Mutating a minibinder against a LysR family regulator

The target is a LysR family transcriptional regulator from Faecalitalea cylindroides, possibly a single domain of it.

Target sequence: MDIDRCKALIYAIDTGSLFAAAGKLNITTSGISKMMSTFEHEIGFELLYRNRGGVIPTKKCLDILPSIRQLVEQNEMCDKLVETISEQPQGRIKIGCAHHAYLSW

Starting binder: NPRLRMMEQLLRNYDLVLARAARQLANYEREGIDSEEDRADYRKLKNWYREVAEEKREVLRRYRALKAAVEAAANQ

In silico complex, binder last:
């Protein structure tokens, strides 16, 4: 599952607008529209339907949306962890536990 | 509880999209529905709203039941 398509889908649903979501991604509205159509084609069902008021998720999209949000959240956690390791010379991170168990310095 | 958290996320998603759809339906009704394309979209959105609202009620019922069961187990 492509993470950028998942992010685009979430932005479109949260704003109700492909135009607003395209702004968040710094791409054109036609670009995000094609991205969503490609996503729908690959998974075999529609995720969004569009009308003059914007976009609304399909029922099937609503069924998978919590999982898609978790996937994006986990990817962001990985990115943040990588950034934290990059700020430490030995790649040490603080593990969330009751004691101060650090990986090595 | 991870099942409760998943249901809470789903309920938040329903609330967001139902509120947005309600505003779109109100706009259709206020501005008029002058083309066959808009009329078809309006009917599709109304049907979608009804179905998703029904799904929300069912999920909410199951959520309340699970939450009560989890709380009862915690008090034992």
């Amino acid at each position: 599952m492509d993470i950028d398509r998942c992010k685009a889908l979430i932005y479109a649903i949260d704003t109700g607008s492909l135009f607003a979501a395209a702004g968040k991604l710094n791409i054109t509205t036609s670009g995000i529209s094609k991205m969503m159509s490609t996503f729908e084609h690959e998974i075999g069902f529609e995720l969004l339907y569009r009308n003059r008021g914007g976009v609304i998720p399909t029922k099937k999209c609503l069924d998978i949306l919590p999982s898609i949000r978790q996937l994006v959240e986990q990817n962001e956690m990985c990115d943040k962890l990588v950034e934290t390791i990059s700020e430490q010379p030995q790649g040490r991170i603080k593990i969330g536990c009751a004691h101060h168990a650090y990986l090595s310095w | 509880n991870p099942r409760l958290r998943m249901m809470e996320q789903l309920l938040r998603n329903y609330d967001l999209v139902l509120a947005r759809a309600a505003r779109q339906l109100a706009n259709y009704e206020r501005e008029g529905i002058d083309s066959e394309e808009d009329r078809a979209d309006y009917r599709k959105l109304k049907n979608w709203y009804r179905e998703v609202a029904e799904e929300k009620r069912e999920v909410l019922r199951r959520y309340r039941a699970l939450k009560a069961a989890v709380e009862a187990a915690a008090n034992q």

All structures and outcomes here are computed predictions, and no affinity has been measured.

1. Asp38Gln + Trp48Val is a far poorer predicted binder than the starting sequence, which stays the working design. Both mutations are in the binder's second helix. Neutral Gln38 gives up the salt bridge to target Arg52. Val48 still meets target Tyr49, but loses tryptophan's contact with Ile56 and its hydrogen bond to the Pro57 backbone. Either loss could be responsible.

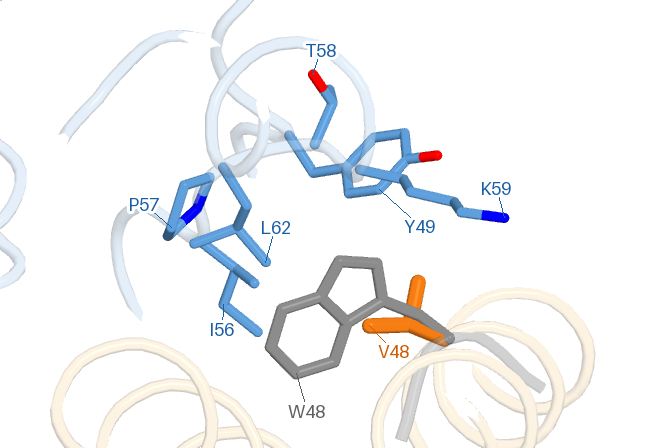
Trp48Val near target Tyr49, Ile56 and Pro57, with the old side chain gray, the new one orange and target residues blue. Only one of the repeated predictions is pictured each time, with dashes for its possible hydrogen bonds; some don't hold up in repeat predictions, and the text doesn't count them.

2. Asn13Tyr + Asp41Ser underperforms in silico. On the first helix, Tyr13 retains asparagine's contacts with target Leu65 and Arg69, reaches Ile13 and hydrogen-bonds to Asp14. The shorter Ser41 lets go of target Asn51, and binder Glu51 loses its salt bridge to target Lys59. These losses may outweigh what the ring adds.

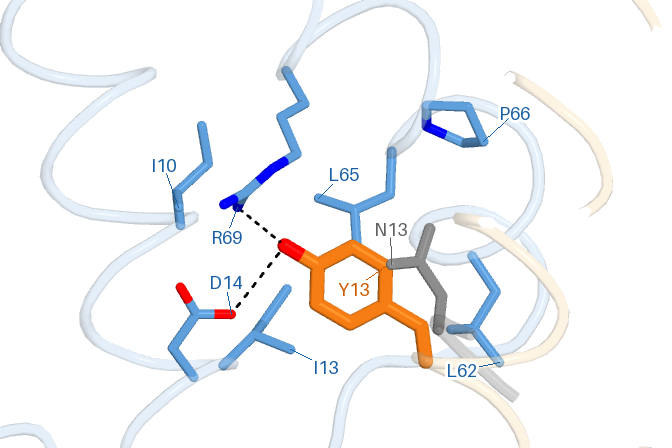
Asn13Tyr with target Ile13, Asp14, Leu65 and Arg69.

3. Ala21Phe + Trp48Tyr is expected to reduce affinity sharply. Phe21 rests against target Ile56, which alanine only grazed. Tyr48 extends tryptophan's footprint, adding hydrogen bonds to the target backbone at Thr58 and Lys59. Although binder Asp41 leaves target Asn51, the contacts mostly grow and do not explain the result.

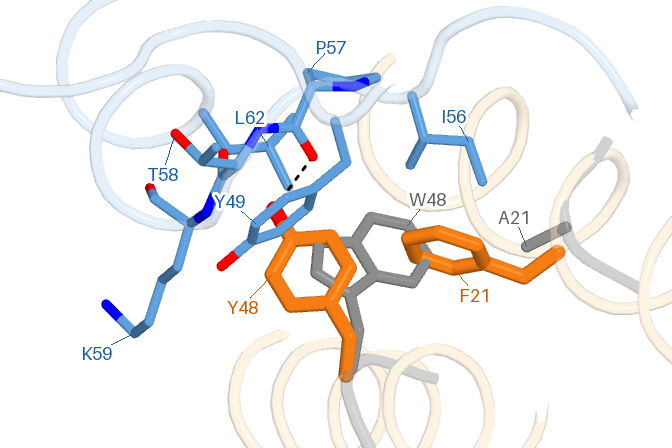
Trp48Tyr and Ala21Phe around target Tyr49, Ile56, Pro57, Thr58 and Lys59.

4. Leu10Asp + Val52Arg leaves predicted binding about level, and neither mutation is kept. Asp10 touches target Pro66 as leucine did. Binder Arg52 preserves valine's contact with target Leu62, probably through its aliphatic stem, and reaches Lys59. The Glu51 salt bridge to that lysine disappears, but binder Glu55 no longer sits near the like-charged target Asp63, so the effects may cancel.

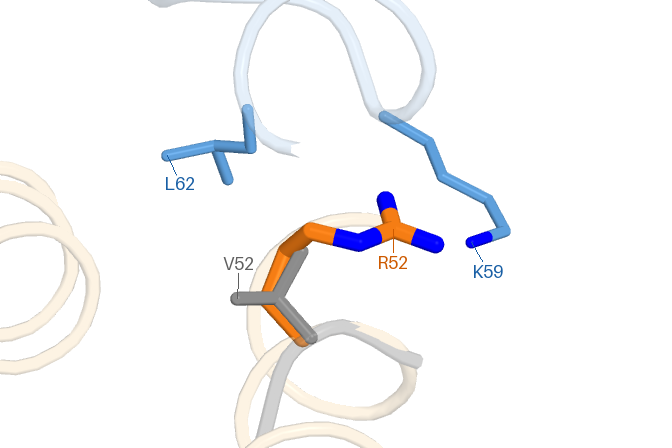
Val52Arg beside target Lys59 and Leu62.

5. Lys44Arg + Leu45Phe underperforms badly in silico. Arg44 only brushes target Tyr49, against which lysine lay. Phe45 makes firmer contact with target Ile56 than leucine did, while binder Gln24 loses touch with it. The ring may be displacing a useful neighbor.

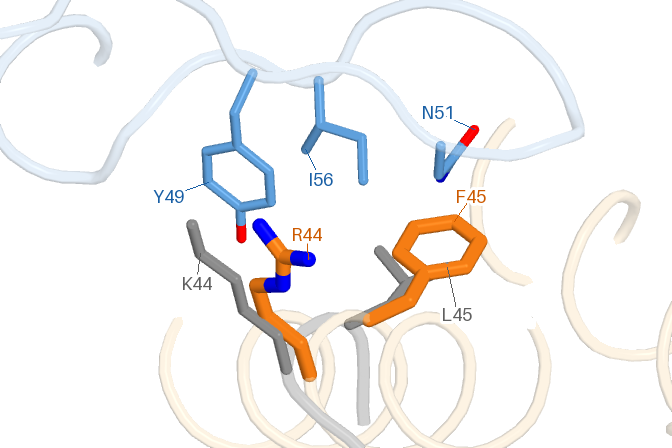
Leu45Phe and Lys44Arg near target Tyr49, Asn51 and Ile56.

6. Gln24Pro + Asp38Glu makes a much poorer predicted binder. Glu38 conserves the salt bridge to target Arg52, so suspicion falls mainly on Pro24. It forfeits glutamine's hydrogen bonds to target Asn51 and the Gly53 backbone, along with the Ile56 contact. Lacking an amide hydrogen, proline may also distort the first helix.

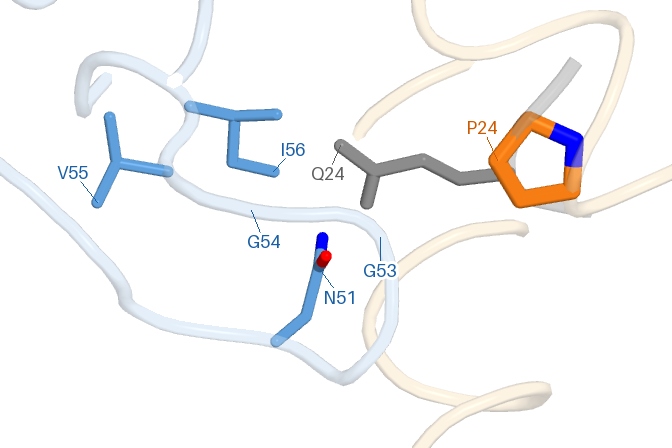
Gln24Pro opposite target Asn51, Gly53 and Ile56.

7. Leu45Met + Glu55Ala is expected to reduce affinity substantially. Met45 skims target Asn51 and loses leucine's faint contact with Ile56. Ala55 removes a negative charge near target Asp63, which ought to help. However, binder Gln24 leaves target Ile56 and the Glu51 salt bridge breaks, possibly erasing any benefit.

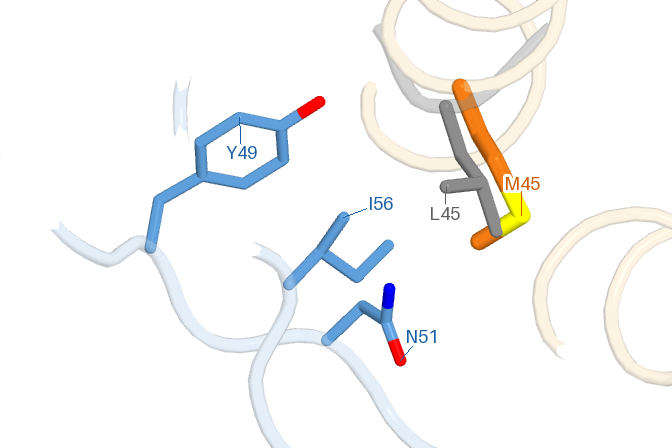
Leu45Met with target Tyr49, Asn51 and Ile56.

8. With Tyr14Leu + Val17Tyr, the candidate falls far behind in silico. Leu14 scarcely reaches target Leu62, tyrosine's former partner. Tyr17 keeps valine's contacts with target Pro57 and Leu62, adds Ile13 and hydrogen-bonds to Arg69. Yet binder Met6 and Leu10 leave target Pro66, and Asn13 leaves Leu65, suggesting that the bulky ring props the helix away.

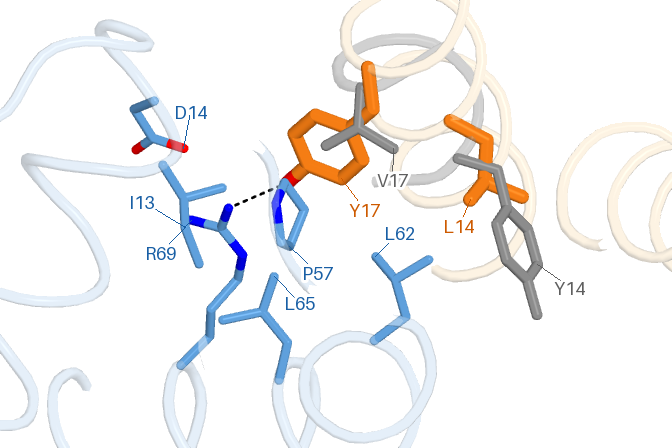
Val17Tyr and Tyr14Leu among target Ile13, Pro57, Leu62 and Arg69.

9. Asn13Asp + Lys44Tyr is a better predicted binder and becomes the working design. Asp13 turns a hydrogen bond with target Arg69 into a salt bridge, though it lies near the target's acidic Asp14. Tyr44 replaces flexible lysine with a ring against target Tyr49, and binder Asp41 now hydrogen-bonds to Tyr49 and Asn51. Either mutation could drive the gain, which comes despite lost contacts at binder Gln24 and Tyr28.

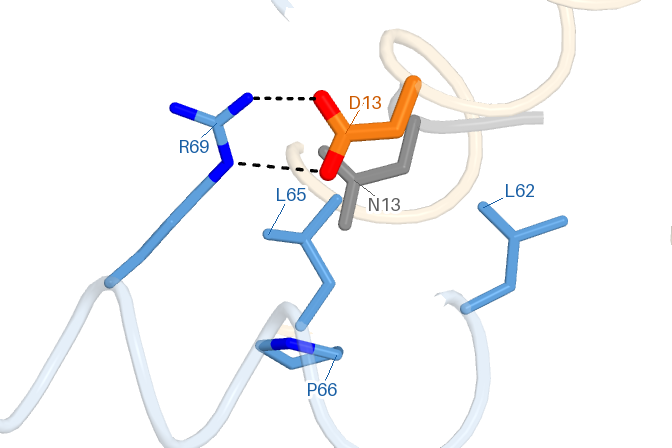
Asn13Asp facing target Leu65 and Arg69.

10. Arg20Lys + Tyr44Ser is expected to reduce affinity relative to candidate 9. Arginine's branched tip hydrogen-bonds to the target backbone at Ile13, Asp14 and Thr15, whereas lysine holds only Asp14. Ser44 abandons target Tyr49, and binder Asp41 loses it too. Keeping the charge or a hydroxyl seems a poor substitute for keeping the shape.

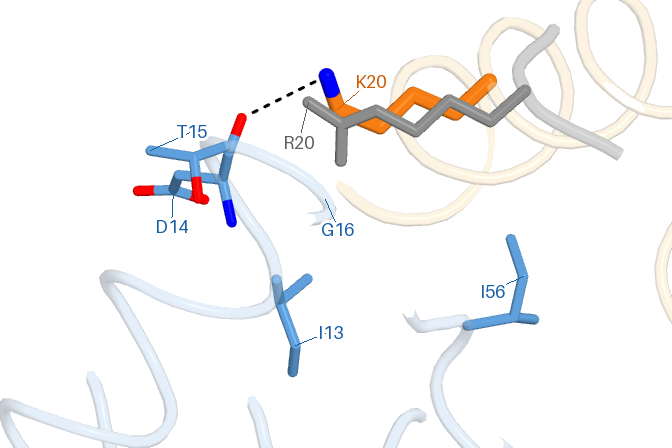
Arg20Lys along target Ile13, Asp14, Thr15 and Gly16.

11. Gln9Arg + Val52Tyr markedly underperforms the working design in silico. Arg9 stays against target Arg69 and adds a salt bridge to Glu73. Tyr52 spreads from target Leu62 to Thr58 and Lys59, bonding to the latter's backbone, while binder Glu51 loses its salt bridge to Lys59. Crowding by the ring or repulsion between the arginines could be the cost.

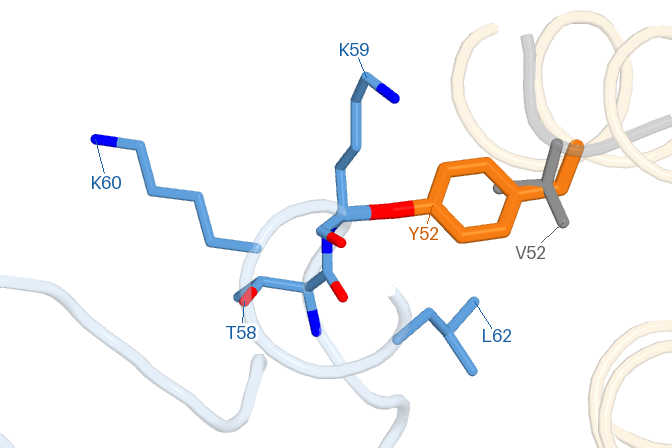
Val52Tyr near target Thr58, Lys59 and Leu62.

12. Leu10Ala + Trp48Phe outperforms candidate 9 in silico, and both mutations carry forward. Phe48 cannot donate tryptophan's hydrogen bond to the target's Pro57 backbone, but keeps Ile56 and gains Thr58 and Leu62, a largely nonpolar surface suited to its ring. Ala10 hardly meets target Pro66, but binder Gln9 now does, and Met6 reaches target Ser67. The smaller side chains may let the helices settle more snugly.

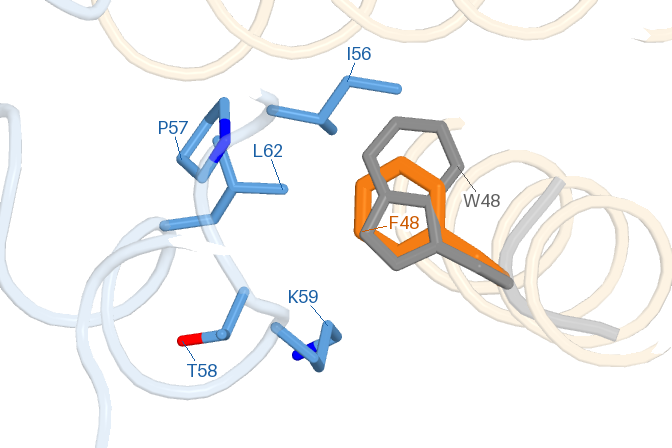
Trp48Phe against target Ile56, Pro57, Thr58 and Leu62.

13. Asp41Trp + Leu45His yields a far poorer predicted binder than candidate 12. Trp41 covers target Tyr49, Arg50 and Asn51 but lacks aspartate's hydrogen bonds. His45, replacing a lightly engaged leucine, contacts target Ile56 and bonds to Asn51, while binder Gln24 loses its own bond there. The added bulk appears to upset a polar network.

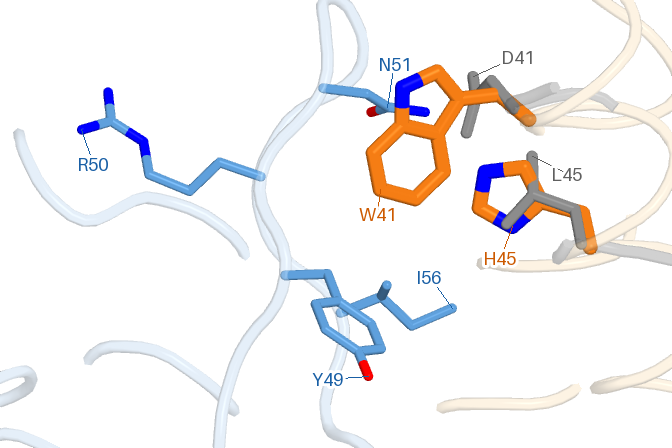
Asp41Trp and Leu45His beside target Tyr49, Arg50, Asn51 and Ile56.

14. Gln24Asp + Phe48Ile performs about as well in silico as the working design, which is retained. Asp24 preserves the hydrogen bond to target Asn51. Ile48 keeps target Thr58 but loses Ile56 and Leu62. Other binder residues may compensate: Val17 reaches target Ile56, Leu16 meets Ile13, and Arg23 bonds to the Gly53 backbone.

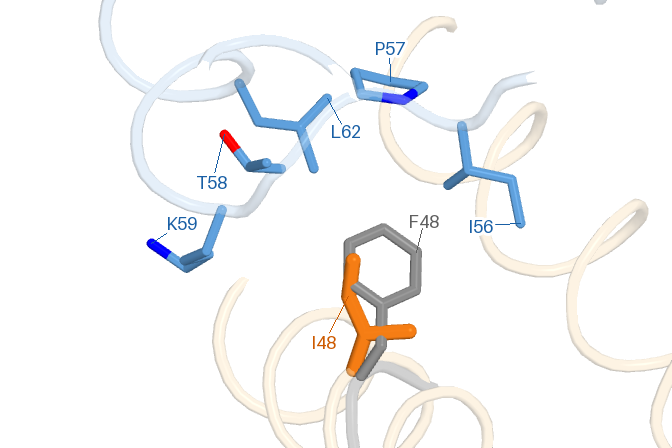
Phe48Ile with target Ile56, Thr58 and Leu62.

15. Gln9Trp + Val17Leu is expected to reduce affinity greatly. Trp9 adds target Glu73 to glutamine's contacts with Pro66 and Arg69, and Leu17 meets target Pro57 and Leu62 as valine did. Binder Arg20, Asp41 and Phe48 all lose interactions, hinting that the larger side chains shift the fit.

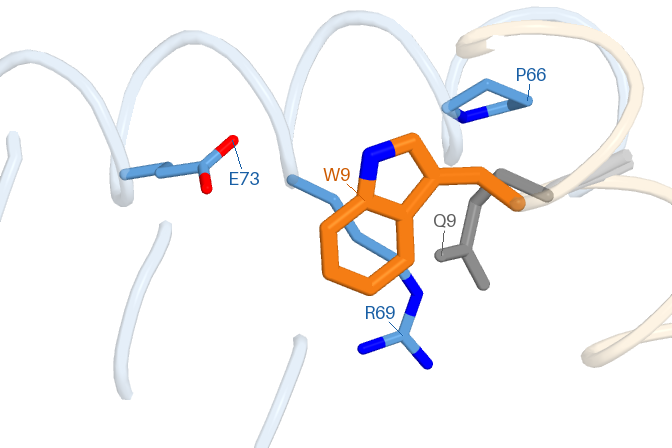
Gln9Trp next to target Pro66, Arg69 and Glu73.

16. Val17Leu + Leu45Tyr is a much poorer predicted binder. Leu17 again finds no new partner, while Tyr45 engages target Asn51 and Ile56 more fully than leucine. Binder Met6, Gln9 and Asp13 lose contacts with target Ser67, Pro66 and Leu65, respectively. Extra bulk at 17 could be lifting the first helix, though Tyr45 may share the blame.

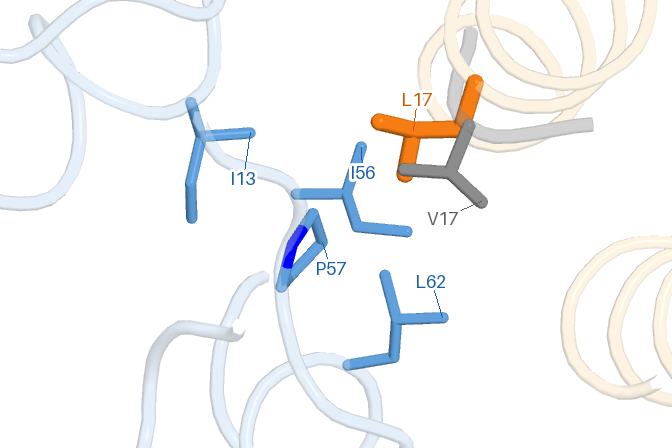
Val17Leu near target Ile13, Ile56, Pro57 and Leu62.

Candidate 12 is the best overall. Carrying Leu10Ala + Asn13Asp + Lys44Tyr + Trp48Phe, it is a far better predicted binder than the start, with a confidently modelled interface.

Final binder: NPRLRMMEQALRDYDLVLARAARQLANYEREGIDSEEDRADYRYLKNFYREVAEEKREVLRRYRALKAAVEAAANQ

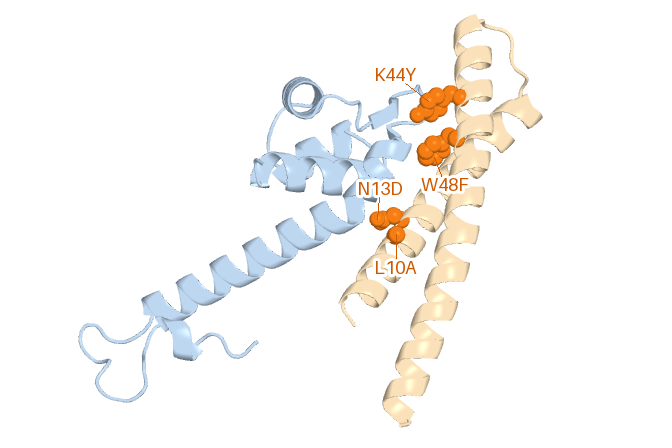
The final complex, with the target pale blue, the binder pale orange and side chains that differ from the start as orange spheres.

Because mutations came in pairs, preferences at single positions are inferences. The predictions favor a nonpolar core in which binder Tyr14, Val17, Phe48 and Val52 surround target Leu62, with Phe48 also covering Ile56 and Thr58. Around it, they favor aspartate at 13 for target Arg69, arginine at 20 for the target backbone near Ile13, and tyrosine at 44 for target Tyr49. Aspartate at 41 and glutamine or aspartate at 24 supply hydrogen bonds to target Asn51. Met6 and Gln9 cover target Pro66, allowing position 10 to be small.

The predictions disfavor enlarging binder Gln9 or Val17, replacing Leu45 or Asp41, putting proline at 24, and putting tyrosine at 48 or 52. Against this target, a bigger side chain with more contacts often models worse, so each mutation is best judged together with what its neighbors lose.